Client: The target is an HTH IS408-type domain-containing protein from Bacillota: MTKYREILRLHSLGFTQRNIMQSCGVAQKTVVRVLRRANELTITWPLDETITDAVLEGMMFPKADKDISTKRKPDFVYIHKELLKK

The starting antibody Fv, numbered sequentially along each chain, is: VH: QVQLKESGPDLVQPSQTLSLTCTVSGFSPPKPLDHWVRQPPGKGLEWVGTLFYRDHTIYNSALKSRLSISRDTSKNQVFLKLSSLETEDTAMYYCTRSELHFGEIEGLEYWGQGTSVTVSS VL: DIQMTQTTSSLSASLGDRVTFSCRASQDIFDDLNWYQQKPDGTVKLLIFYASKLQSGVPSRFSGSGSGTDYSLTIANLEQEDFATYFCQQDFSALLTFGSGTKLEIK

Structure prediction before any mutation:
Amino acid sequence: MTKYREILRLHSLGFTQRNIMQSCGVAQKTVVRVLRRANELTITWPLDETITDAVLEGMMFPKADKDISTKRKPDFVYIHKELLKK
Amino acid sequence: QVQLKESGPDLVQPSQTLSLTCTVSGFSPPKPLDHWVRQPPGKGLEWVGTLFYRDHTIYNSALKSRLSISRDTSKNQVFLKLSSLETEDTAMYYCTRSELHFGEIEGLEYWGQGTSVTVSS
Amino acid sequence: DIQMTQTTSSLSASLGDRVTFSCRASQDIFDDLNWYQQKPDGTVKLLIFYASKLQSGVPSRFSGSGSGTDYSLTIANLEQEDFATYFCQQDFSALLTFGSGTKLEIK
């Protein structure tokens, strides 16, 4: 599992992308992809402890399945966005 | 332009605490990283520590037990405190600044002129 | 910690010469390698960042190259003001480290 929380935490402290690459053992493209996606969704540190790495993966990189996204899950989409807003 | 100037005592005694101030003037970026770098006589540059824009610090492992770096944002000042001084702490001390842009920095962009500190009985 | 090695402590050269400084990292630093000039009066300035990018205001006779663990700084057409000490430094790790420096002396 990618260390999404740690990537976001280190970024919030001012570490460079390459500092995060070394610390989290991930490729630079992964760091850039996570940080870009977090910015698009307005995901900022600090995060509540219930927002786990698994939750973040689902929020940032959901399955690209149009059938799932068009089936009656508007409440999940709005809940997701409201958690990001705080 | 950003300008940095170190200030503090030029002569201190062993076991005392060194207190240096870096005064920053000019444009202040939103995400500065402020560093201290020192150079013992006749030797190379040695990184001392970094103060991140949200006040997190990272220190040289050889110094961290004696080291404190902090800031006063209202006065645009960064401070270095190094306790339990030894003669080996004699050096030129520099403050430097990096600016964080989109998760990247471009080295240590801005340097003060340095201030000479001698630790001697 | 990432060690930066500059094995040559000094170089001698004449005005107009081309000189090259070497720097080696103890591991891949992914081009996060900077070069600094320290003049005899102690003033330090950034020359090159990210291995090969020229800092604003630095003359084009300075250039940087290399990748992985091996990096170089080159000065073409050496001028009087280039008499200085040159340091490499990595910021791939948040624990910053410098090479020991190479002093350029004019014959």

Consultant: Every structure and outcome here is a computed prediction, and no binding has been measured.

Client: Using H: and L: for the heavy and light chains, and no prefix for the target, what happens with H:L100Y plus L:D91F? H:L100 in CDR-H3 packs against G14 and T16, while the L:D91 backbone in CDR-L3 hydrogen-bonds to N19.

Consultant: Predicted affinity is lower, and the variant has no reliable placement on the target. The aromatic rings may crowd the interface, but neither change can be blamed individually.

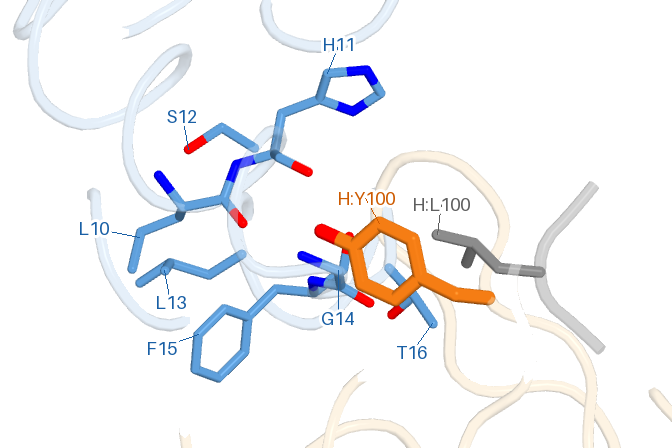
H:L100Y overlaid on the earlier pose near G14, F15 and T16, with the old side chain gray, the new one orange and target residues blue. Only one of the repeated predictions is pictured each time, with dashes for its possible hydrogen bonds; the description keeps to bonds found in a majority of the models.

Client: What about H:L100T alone, at that same contact with G14 and T16?

Consultant: The calculation disfavors it, again without settling on a pose. Threonine is shorter and more polar, so it probably cannot cover this target loop as leucine does.

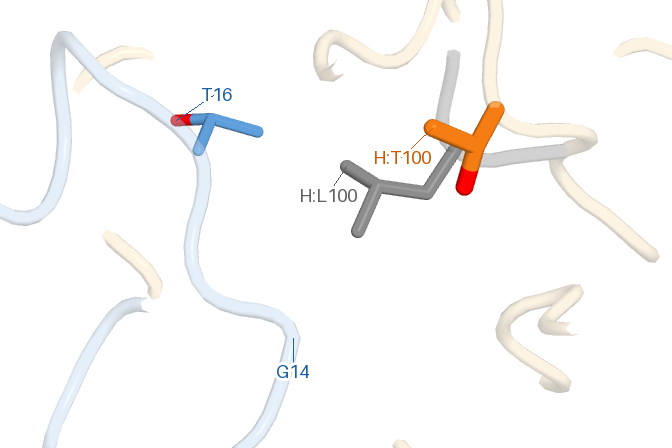
H:L100T overlaid on the earlier pose beside G14 and T16.

Client: L:F92 in CDR-L3 lies against R18, M21 and Q22, and its backbone hydrogen-bonds to N19. How does L:F92S fare?

Consultant: It is expected to be a weaker binder, and its position is uncertain. Serine likely offers too little nonpolar surface for this face of the target helix.

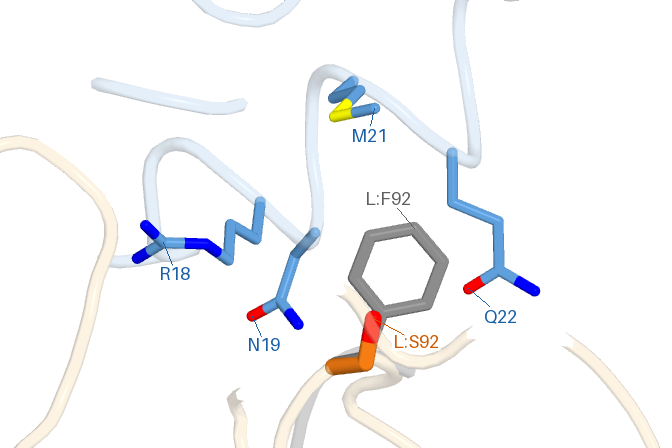
L:F92S overlaid on the earlier pose near R18, N19, M21 and Q22.

Client: And H:R54K? The arginine, in CDR-H2, only grazes S12 and W45.

Consultant: Predicted affinity is essentially unchanged. Lysine just brushes S12, and trading one long, positive side chain for another seems to matter little at so light a contact. The starting design remains the best design so far.

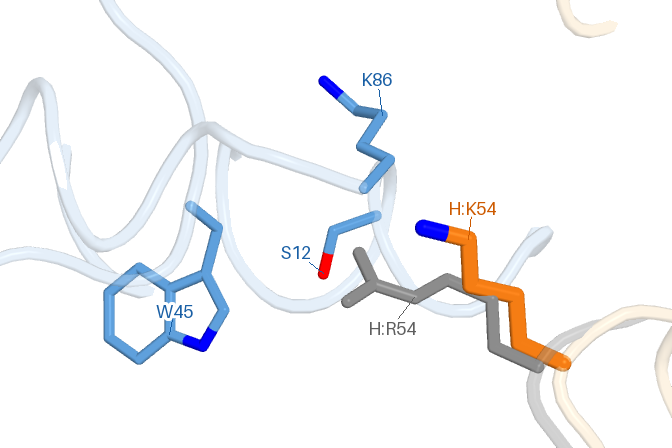
H:R54K with S12, W45 and K86.

Client: What does L:F92I do in place of the ring that rests on R18, M21 and Q22?

Consultant: The calculation strongly favors it, and it becomes the best design so far. Isoleucine keeps that packing and the backbone bond to N19, while H:E104 gains a hydrogen bond to Q28. Considering serine too, I infer that the site wants nonpolar bulk, with a compact branched shape fitting better than a ring.

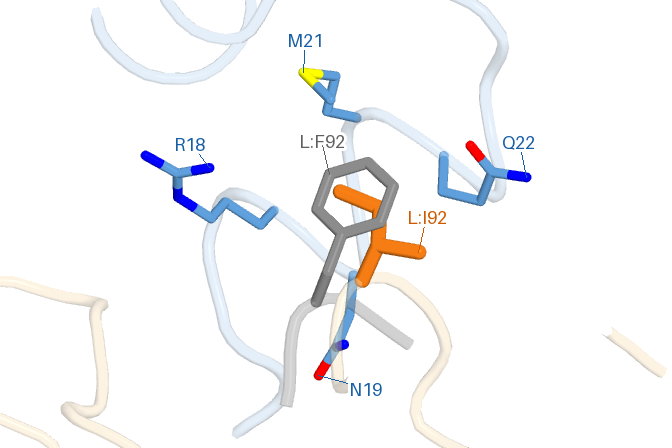
L:F92I with R18, N19, M21 and Q22.

Client: On that background, what about H:I58V with L:F30S? H:I58 in CDR-H2 now scarcely reaches F15. L:F30 in CDR-L1 packs against M21 and makes a backbone hydrogen bond to R18.

Consultant: This variant is expected to be a stronger binder, so both changes carry forward. Valine packs against F15, and serine keeps the R18 bond while giving up M21. H:F52 and H:Y53 gain packing on L13, and H:Y53 also bonds to it backbone to backbone, though H:L100 leaves T16. Smaller side chains may let CDR-H2 settle closer, but the credit belongs to the pair.

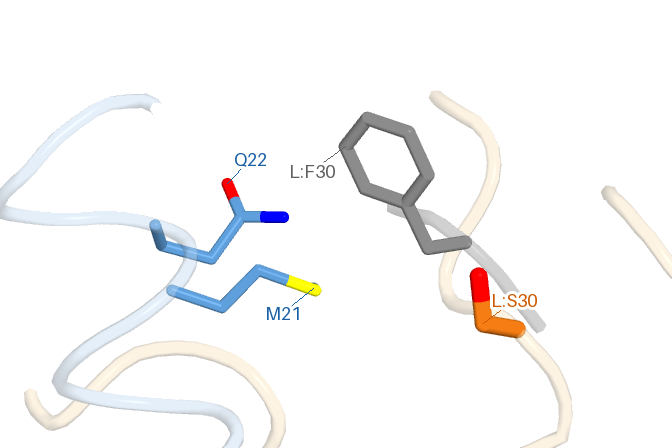
L:F30S with M21 and Q22.

Client: H:H56, also in CDR-H2, touches both L13 and F15. What follows from H:H56T?

Consultant: Predicted affinity is much lower. Threonine keeps F15 but loses L13, as do H:F52 and H:Y53, backbone bond included. H:L100 regains T16. The histidine ring probably spans the two hydrophobic residues and helps seat the whole loop.

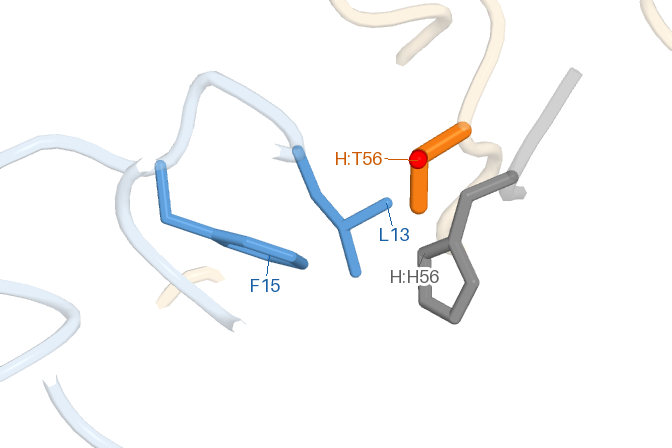
H:H56T with L13 and F15.

Client: In the best design so far, H:L100 packs only against G14. How does H:L100A do?

Consultant: It is strongly disfavored by the calculation, and no dependable pose emerges. Glycine has no side chain, so the binder likely has to supply the bulk that fills the space over G14. Alanine, like threonine, appears to fall short.

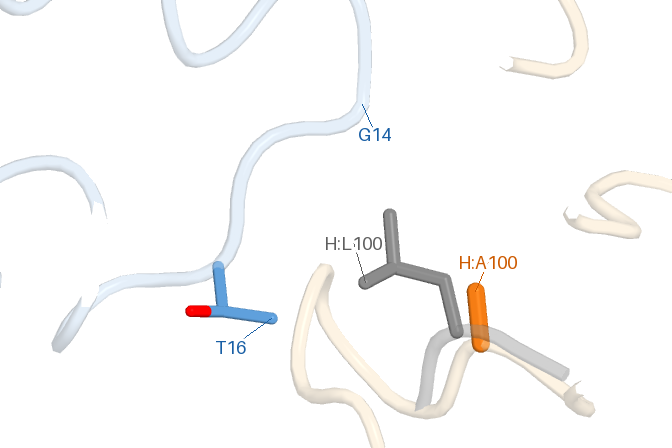
H:L100A overlaid on the earlier pose beside G14 and T16.

Client: What about H:Y53I? This CDR-H2 tyrosine lies against L13 and G14 and shares a backbone hydrogen bond with L13.

Consultant: A weaker binder is expected. Isoleucine retains those contacts, but H:R54 shifts its packing from L13 to S12, and H:E104 loses its bond to Q28. A flat ring may suit this surface better, although the contacts do not clearly explain the decline.

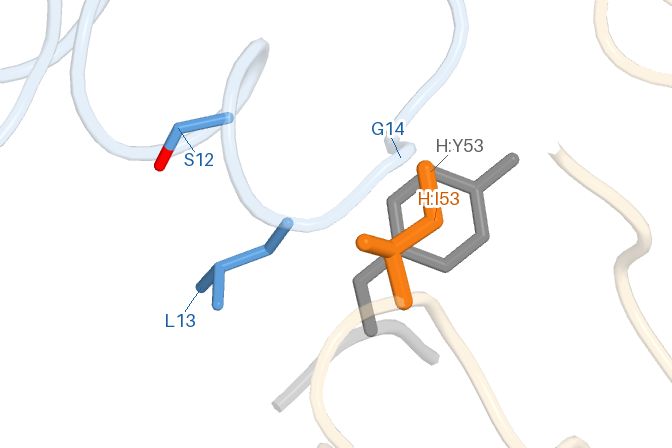
H:Y53I with S12, L13 and G14.

Client: Suppose H:G103T is combined with L:S30Y. H:G103 in CDR-H3 bonds to Q17 backbone to backbone, and the L:S30 backbone bonds to R18.

Consultant: Predicted affinity falls sharply. Both bonds survive, threonine adds a hydrogen bond to Q17 and packing on Q17 and L35, and tyrosine reaches M21. H:F102 also gains H11, L35 and R36. However, H:Y53 loses its hold on L13, and H:R54 its hydrogen bond to S12. The added bulk, from either change or both, may pull CDR-H2 away, at a cost the new contacts do not repay.

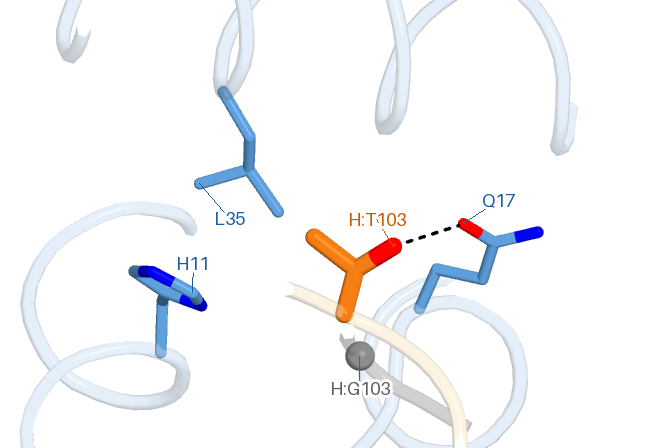
H:G103T with H11, Q17 and L35.

Client: H:F52 in CDR-H2 covers L13, G14 and F15. What is the result of H:F52H?

Consultant: It is expected to be a much weaker binder, with no trustworthy pose. Histidine is also a ring, but smaller and more polar, which probably suits this hydrophobic patch poorly.

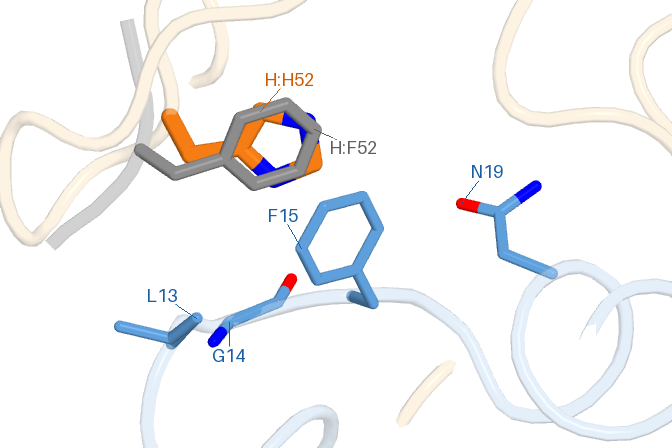
H:F52H with L13, G14, F15 and N19.

Client: And L:I29T with L:S93G? L:I29 in CDR-L1 makes only faint contact with R18, as L:S93 in CDR-L3 does with N19.

Consultant: The calculation strongly disfavors the pair. Threonine skims Q22 and the glycine backbone hydrogen-bonds to it, so the contacts do not account for the loss. One possibility is that the original residues help hold their loops in shape.

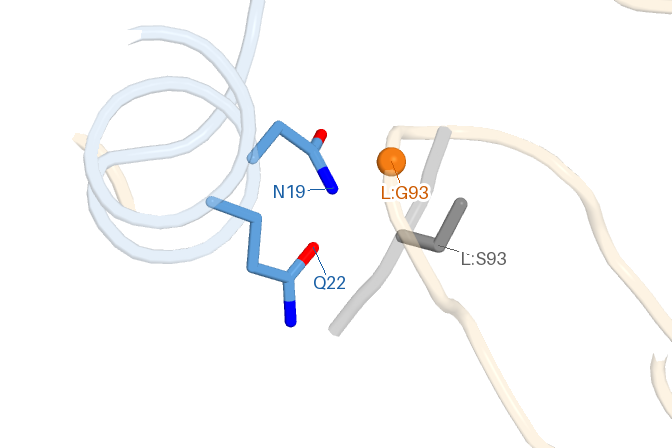
L:S93G with N19 and Q22.

Client: What about L:D32E plus L:A94S? L:D32 in CDR-L1 packs against R18 and forms a salt bridge with it, and L:A94 in CDR-L3 rests on F15.

Consultant: Predicted affinity is far lower, and the complex cannot be modelled with confidence. Glutamate keeps the charge but may be too long, while serine would put a hydroxyl against a hydrophobic ring. Either or both could be responsible.

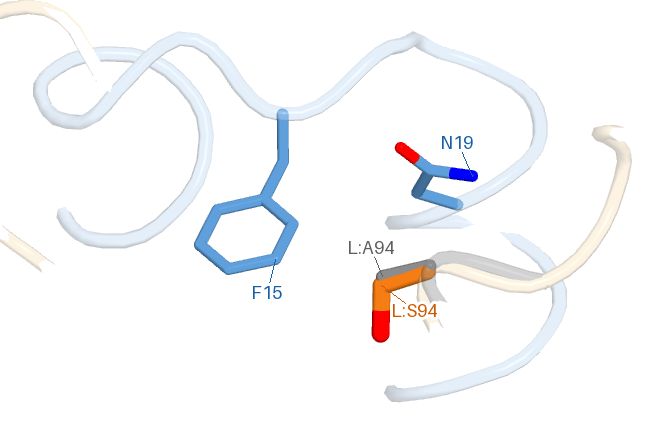
L:A94S overlaid on the earlier pose near F15 and N19.

Client: How does L:D91G fare, where the aspartate's backbone hydrogen-bonds to N19?

Consultant: It is favored by the calculation and is now the best design so far. Glycine preserves the N19 bond, though H:E104 loses its bond to Q28. No new contact explains the gain. Removing the side chain may relieve crowding or the cost of burying a charge, which would also be compatible with the earlier pair containing phenylalanine here.

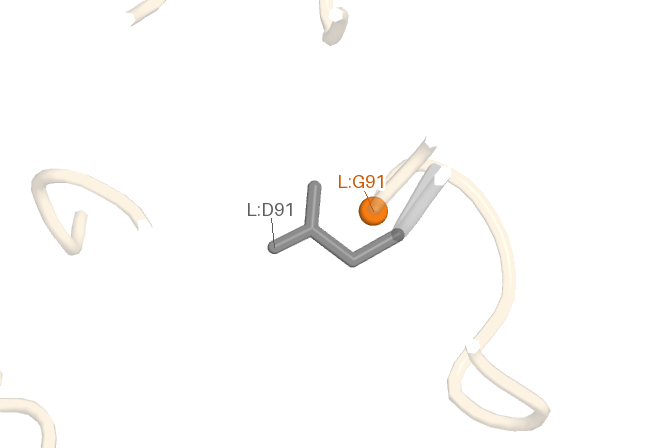
L:D91G, with no target residue near enough to be drawn.

Client: H:F102 in CDR-H3 now packs against L35 and R36, with a backbone hydrogen bond to Q17. What does H:F102S do?

Consultant: A much weaker binder is expected. Serine loses that packing and only brushes Q17, and H:F52 and H:Y53 come away from L13. Contacts return for H:L100 with T16, H:E104 with Q28 and L:I92 with Q22, but apparently do not compensate. The ring likely anchors CDR-H3 against the helix carrying L35.

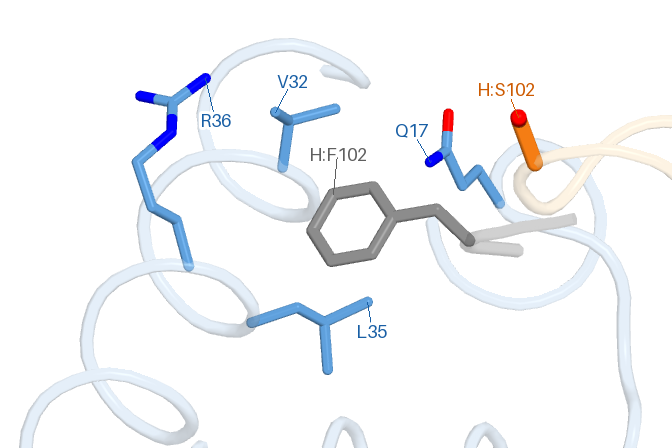
H:F102S with Q17, V32, L35 and R36.

Client: Which design is best overall?

Consultant: The one carrying H:I58V, L:F30S, L:D91G and L:F92I. Its predicted affinity is much higher than that of the starting design, and its interface is modelled with confidence. Its sequence is: VH: QVQLKESGPDLVQPSQTLSLTCTVSGFSPPKPLDHWVRQPPGKGLEWVGTLFYRDHTVYNSALKSRLSISRDTSKNQVFLKLSSLETEDTAMYYCTRSELHFGEIEGLEYWGQGTSVTVSS VL: DIQMTQTTSSLSASLGDRVTFSCRASQDISDDLNWYQQKPDGTVKLLIFYASKLQSGVPSRFSGSGSGTDYSLTIANLEQEDFATYFCQQGISALLTFGSGTKLEIK

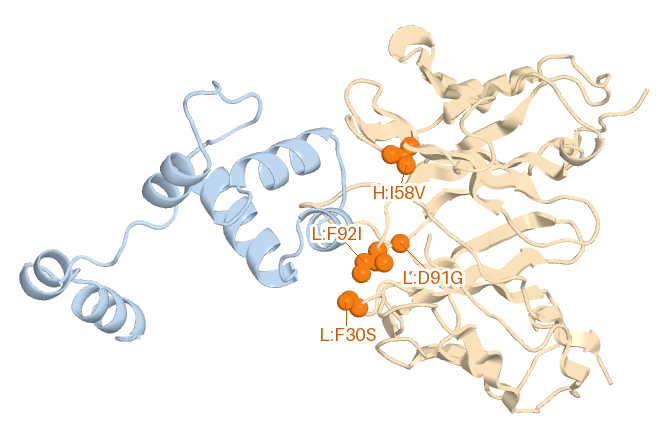
The whole final complex, with the target pale blue, the binder pale orange and side chains that differ from the start as orange spheres.

Client: What does this target want from a binder?

Consultant: The predictions favor close, largely nonpolar cover over L13, G14 and F15. That means rings at H:F52, H:Y53 and H:H56, and leucine at H:L100, with H:V58 and L:A94 flanking F15. They also favor a large hydrophobic side chain at H:F102 against L35 and R36, and a branched aliphatic one at L:I92 against R18 and M21.

Much of the polar recognition uses the binder's backbone: H:Y53 to L13, H:F102 and H:G103 to Q17, L:S30 to R18, and L:G91 and L:I92 to N19. Glycine is favored at L:G91. Small residues also seem to suit L:S30 and H:G103, and aspartate L:D32 beside R18, though that evidence comes only from paired changes.

The predictions argue against making the main packing residues small or polar, and against adding contacts at the expense of the hold on L13. Even lightly contacting positions, such as L:I29 and L:S93, are not necessarily free to change.